The starting design is a nanobody directed at the KH type-2 domain of small ribosomal subunit protein uS3 from Leptospira borgpetersenii serovar Hardjo-bovis. Every structure and every change in binding described here is computed, and none is measured in the lab.

The target sequence is: IRKFIQSRFSNAGVVKVVIERFPEKINVNLHTAKPGIVIGQKGSNIEAVKKILKTMTEKPVNLNIIEVK

The starting nanobody is: EVQLVESGGGLVKPGGSLRLSCAASGFTVSSFYMAWFRQAPGKEREFVSAISMSGSIKYADSVKGRFTISRDNAKNSLYLQMNSLRAEDTAVYYCAQLWVWYGPIRPSLADYWGQGTLVTVSS

The predicted pose of the binder on its target:
């Protein structure tokens, strides 16, 4: 999961990825310098990531995007 | 199966109050980001309020001080207390589960939606 996120958002200045696994969900805390790139136009980029993460984990995914200044 | 069912909408005079409820099933409300949105006739769906898993709360500027979001873990429900209602608050109100928490909350961040409940504020 971590390597996928880092590879997919390599152009967004991702500095830290924290993943928390629970029986009912997975929380991903993404620290990025460029949150707009992570989300993409009309959320298209983040929606594609959701589909892949759901397939990899078979659980609901919660994403917290934290801007690094 | 995730389901969100809104209730509590109705007709109310300006200055009045309503409390909206959203009964959730298929997931635990406190374990996910939750939000209320609304859509007035002829307008796009807009953000009203959101609550994070930790209890952090966001409000749209147009409703701050008048609306209060809350949740009840025992009933697995989300609430929106609406006070000092105005004609411009007339809309269909939607309960939503968000999968992304970031900056301005927008409809594109929602994963699941309820069917909506109509609130009409009119003399």

Residues are numbered sequentially along each chain, without an antibody numbering scheme. In the model, the nanobody's CDR3 loop runs alongside a target strand, where its W99 and W101 form backbone hydrogen bonds with the target's L63, and W101 also with I65. The side chain of W99 rests against the target's I46, K50 and L63, while the binder's Y102 covers the target's P35, I39 and I65. The binder's D111 forms a salt bridge with the target's K50. From CDR1 and CDR2, S31, F32, Y33 and M53 meet a more polar stretch of the target made of K25, N27, P60 and N62. This design is our first baseline, and each step is judged against the best design up to that point.

Might the Y102R variant be expected to bind the target more poorly? Yes, far poorer binding is expected. The binder's tyrosine lies against the target's P35, I39 and I65, all nonpolar, and with arginine there the nanobody can no longer be placed reliably. A charged group is probably a poor substitute for a ring on such a greasy patch. We keep Y102.

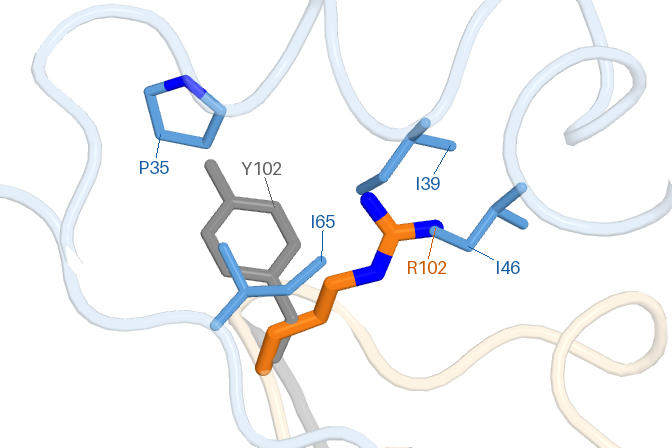
Y102R is laid onto the earlier design's pose beside the target's P35, I39, I46 and I65, with the old side chain gray, the new one orange and target residues blue. Each close-up shows one of several predicted models, with close polar atoms joined by dashes; the discussion ignores those that don't recur across predictions.

How is the thermodynamic favourability of binding affected by M53Y together with W99D? It is predicted to fall sharply. In the baseline, M53 touches the target's N27 and N62, and W99 spans its I46, K50 and L63. The double variant has no dependable binding position. Losing the large tryptophan surface is a plausible cause, but this step cannot separate the mutations, and neither is kept.

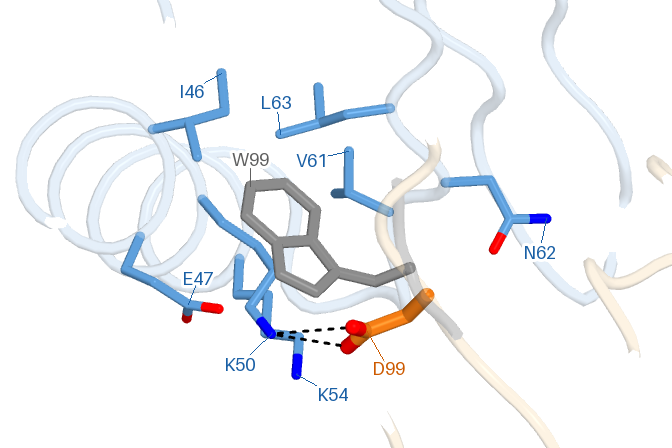
W99D is shown with target residues including I46, K50 and L63.

Would the M53D variant be a stronger or a weaker candidate for binding the target? Stronger, by the prediction. Where methionine leans on the target's N27 and N62, aspartate makes a salt bridge with K25 and a hydrogen bond with N27. A short acidic side chain seems well matched to this lysine and amide. The binder's CDR1 also adjusts: T28, S31 and F32 gain contact with the target's E24, while S31 gives up its packing against K25 and its backbone hydrogen bond to N62. M53D enters the baseline.

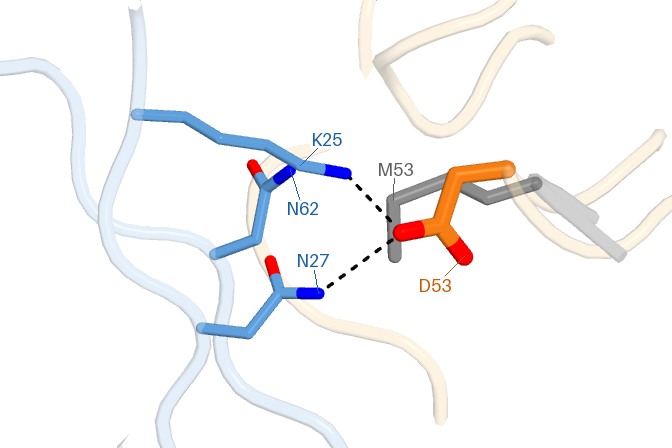
M53D is shown beside the target's K25, N27 and N62.

Should we expect L98V to make binding poorer? Yes, the predicted loss is large. The binder's L98 only grazes the target's N62, yet with valine the model finds no convincing arrangement of the complex. So slight a contact does not explain the result, and the baseline stays as it is.

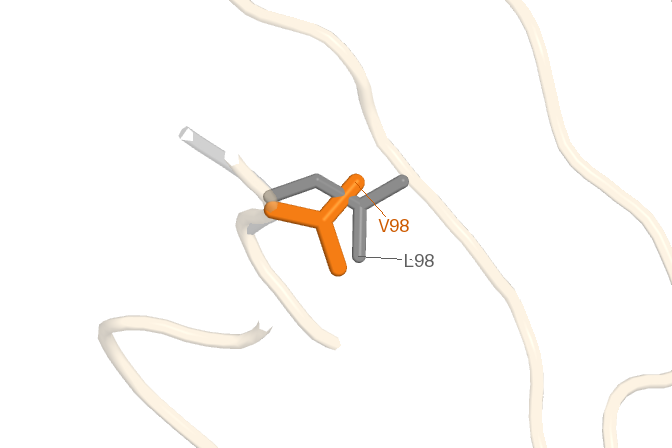
L98V is laid onto the earlier design's pose, with no target residue near enough to be drawn.

What happens to the favourability of binding with Y33S? It goes down in the model. The binder's tyrosine sits against the target's N62, whereas serine scarcely reaches it, and the neighbouring F32 loses its own contact with N62. Serine retains a hydroxyl, so the likely loss is the reach and broad face of the ring. Y33 stays.

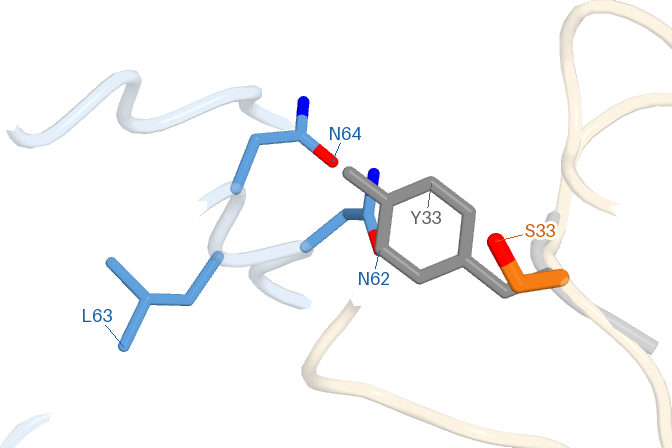
Y33S is shown with the target's N62, L63 and N64.

Does W99V make a stronger or a weaker candidate? A weaker one, the model suggests. Valine preserves the backbone hydrogen bond to the target's L63 and still touches K50, but it loses tryptophan's packing against I46 and L63. Elsewhere in the binder, V100 picks up I46 and S108 gains a backbone hydrogen bond to K50, while D111 stops packing against that lysine. Being nonpolar is apparently not enough without the size to span the target's helix and strand, and we retain W99.

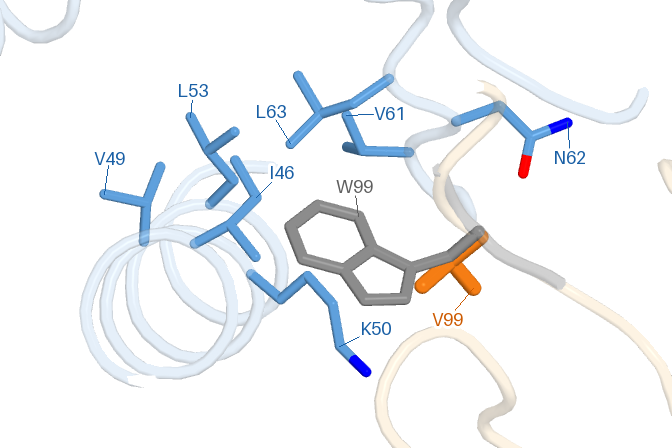
W99V is shown among target residues including I46, V49, K50 and L63.

Might W99Q be expected to bind more poorly than the baseline? Yes, poorer binding is expected. Glutamine lies against the target's K50 and hydrogen bonds to it, and the backbone link to L63 survives, but the packing against I46 and L63 disappears. The binder's S31 recovers its earlier contacts, while F32, V100 and D111 lose packing against the target's E24, I65 and K50 respectively. A new polar bond does not seem to repay the loss of the ring, so the mutation is dropped.

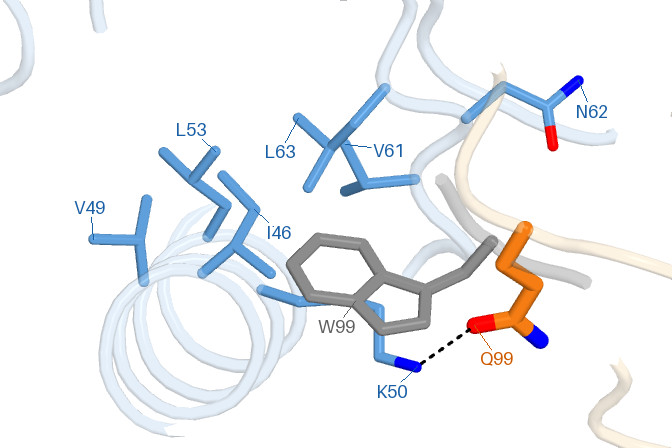
W99Q appears with the target's I46, K50, L63 and their neighbours.

How does the favourability of binding respond to Y102F combined with L109W? It is computed to rise. Phenylalanine covers the same target residues as tyrosine, P35, I39 and I65, so those contacts do not need the hydroxyl. At binder position 109, leucine only brushes the target's I39, while tryptophan settles against it. The binder's V100 also trades the target's L63 and I65 for I46, T28 adds a backbone hydrogen bond to E24, and F32 leaves N62. Fuller coverage of the nonpolar patch may account for the gain, though we cannot credit either mutation alone. Both join the baseline.

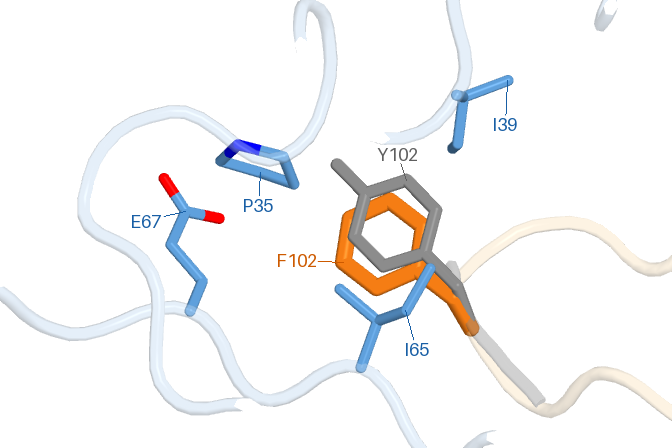
Y102F is shown beside the target's P35, I39, I65 and E67.

Would the D53W variant be a stronger or a weaker candidate? Weaker, according to the prediction. Tryptophan spreads over the target's F22, K25 and N27, but it forfeits aspartate's salt bridge to K25 and hydrogen bond to N27. On this part of the target, matching the charge appears to be worth more than covering extra surface. D53 remains.

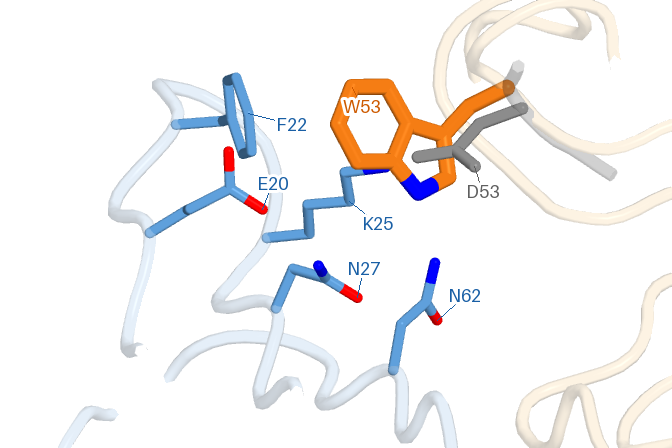
D53W is shown with the target's E20, F22, K25, N27 and N62.

Is poorer binding to be expected from V100Y? Yes, the model expects it to be much poorer. The binder's V100 touches the target's I46 and sits between W99 and W101, whose backbones pair with the target strand. With tyrosine, no trustworthy placement emerges. The larger side chain may crowd that pairing, although we have no reliable structure to check this against. We keep the valine.

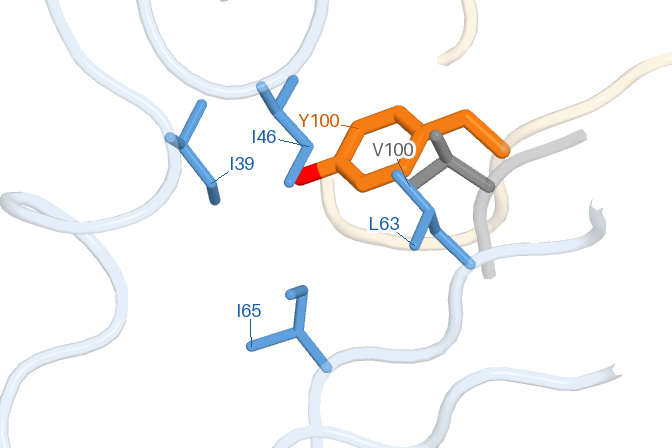
V100Y is shown near the target's I39, I46, L63 and I65.

How is the favourability of binding affected by T28E together with D111Y? It drops steeply in the prediction. The baseline's T28 hydrogen bonds to the target's E24, and its D111 pairs with the target's K50, while the variant cannot be positioned with confidence. One mutation brings a negative charge near a glutamate and the other removes a negative charge from beside a lysine, so either could be responsible. Neither is carried forward.

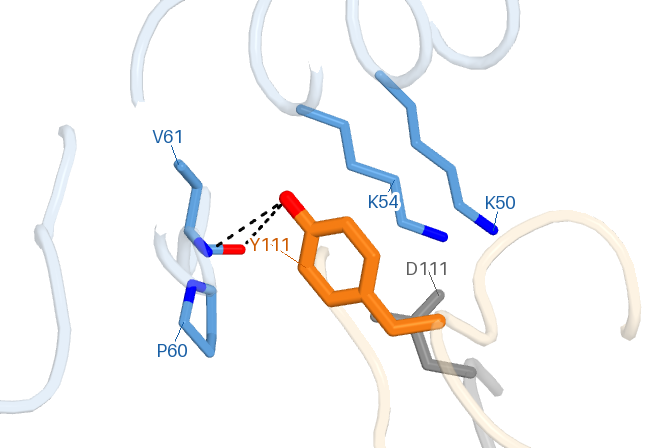
D111Y is shown with the target's K50, K54, P60 and V61.

Would D111M, on its own, give a stronger or a weaker candidate? A far weaker one, as modelled. Methionine cannot reproduce aspartate's salt bridge with the target's K50, and the geometry of the complex becomes uncertain. Because only one residue changes, this is more direct evidence that the binder benefits from an acidic group here. D111 stays in the baseline.

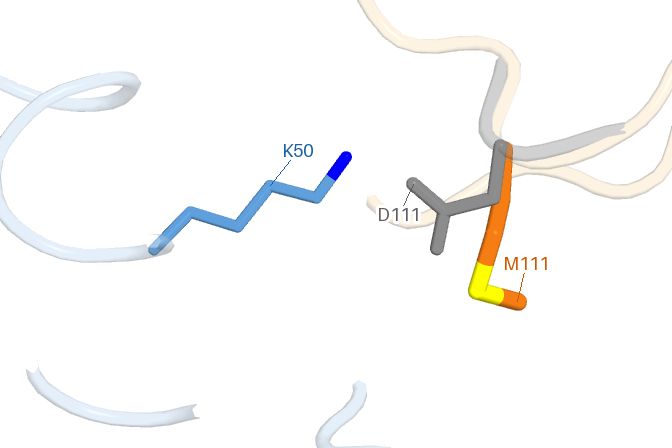
D111M is laid onto the earlier design's pose next to the target's K50.

Might W99D alone be expected to bind the target more poorly? Yes, weaker binding is predicted. Aspartate keeps the backbone bond to the target's L63, touches K50 and forms salt bridges with K50 and K54. The binder's D111 also reaches K54, and its V100 regains L63. Even so, position 99 loses its packing against I46 and L63, just as it does with valine and glutamine. That shared loss suggests tryptophan's nonpolar reach outweighs the added charge pairs, and W99 is retained.

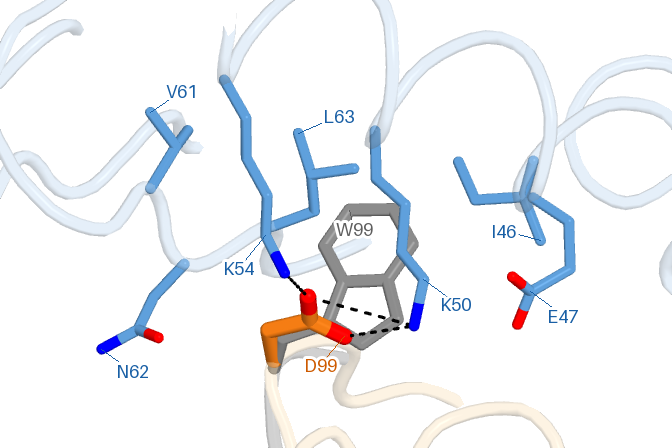
W99D is shown amid target residues including I46, K50, K54 and L63.

What does Y33N do to the favourability of binding? It lowers it greatly in the model. Asparagine makes a hydrogen bond to the target's N62 in place of tyrosine's packing. As with serine, a small polar group seems unable to stand in for the ring, though the contacts do not explain why this loss is so large. The baseline keeps Y33.

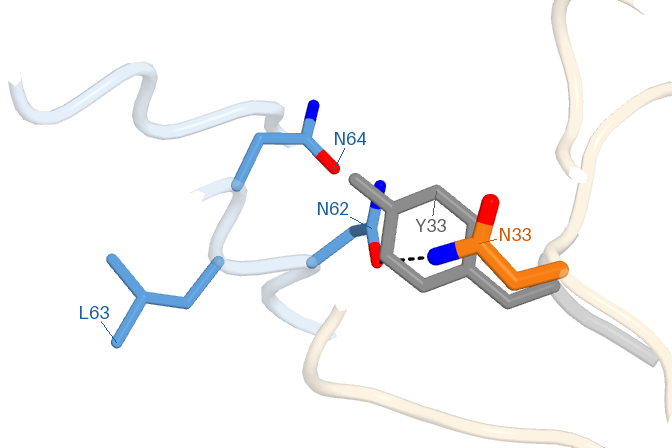
Y33N is shown beside the target's N62, L63 and N64.

Would L98V, made on the present baseline, be a stronger or a weaker candidate? Stronger, the prediction says. Valine, like leucine, makes only glancing contact with the target's N62, and the differences appear in the binder's CDR1. S31 regains packing against the target's K25 and a backbone hydrogen bond to N62, Y33 reaches L63, and T28 loses its hydrogen bonds to E24. The effect is probably indirect, through the way the loops sit. The same mutation fares very badly before Y102F and L109W are present, so its value evidently depends on its surroundings. L98V is now carried forward.

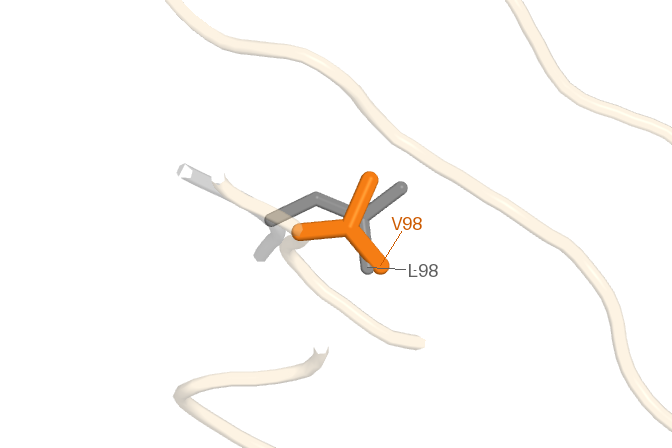
L98V is shown in close-up, with no target residue close enough to be drawn.

Might the D111K variant be expected to bind more poorly? Yes, a large loss is predicted. Lysine replaces the aspartate that pairs with the target's K50, and the model no longer settles on a credible complex. Repulsion between the lysines may contribute, but neutral methionine also fares badly here, so the missing salt bridge is the simpler common explanation. We keep D111.

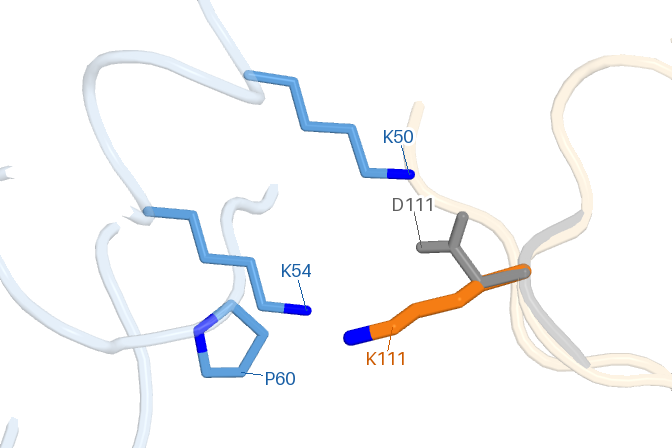
D111K is laid onto the earlier design's pose beside the target's K50, K54 and P60.

The best design of the series carries M53D, L98V, Y102F and L109W. It is predicted to bind far better than the start, and its interface is modelled with confidence.

Its sequence is: EVQLVESGGGLVKPGGSLRLSCAASGFTVSSFYMAWFRQAPGKEREFVSAISDSGSIKYADSVKGRFTISRDNAKNSLYLQMNSLRAEDTAVYYCAQVWVWFGPIRPSWADYWGQGTLVTVSS

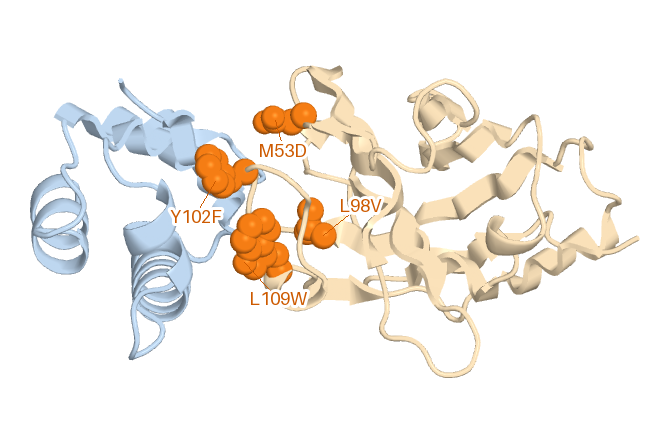
The whole final complex is shown with the target pale blue, the binder pale orange and the side chains that differ from the start as orange spheres.

What, then, does this target want from a binder? The predictions favour a CDR3 that pairs its backbone with the target's L63 and I65, through W99 and W101, and surrounds that pairing with nonpolar side chains. Binder position 99 does best with tryptophan, which reaches the target's I46, E47, K50 and L63, and position 100 with a compact valine against I46. F102 and W109, favoured as a pair, cover the patch formed by the target's P35, I39 and I65.

Around this core, the predictions favour aspartates at binder positions 53 and 111, facing the target's K25 and K50, and a tyrosine ring at position 33 over N62 and L63. Valine at 98 is favoured only in the design that already has F102 and W109. The models argue against arginine at 102, a bulky ring at 100, giving up either aspartate, and exchanging the rings at 33 or 99 for smaller side chains, even ones that offer a new hydrogen bond or salt bridge.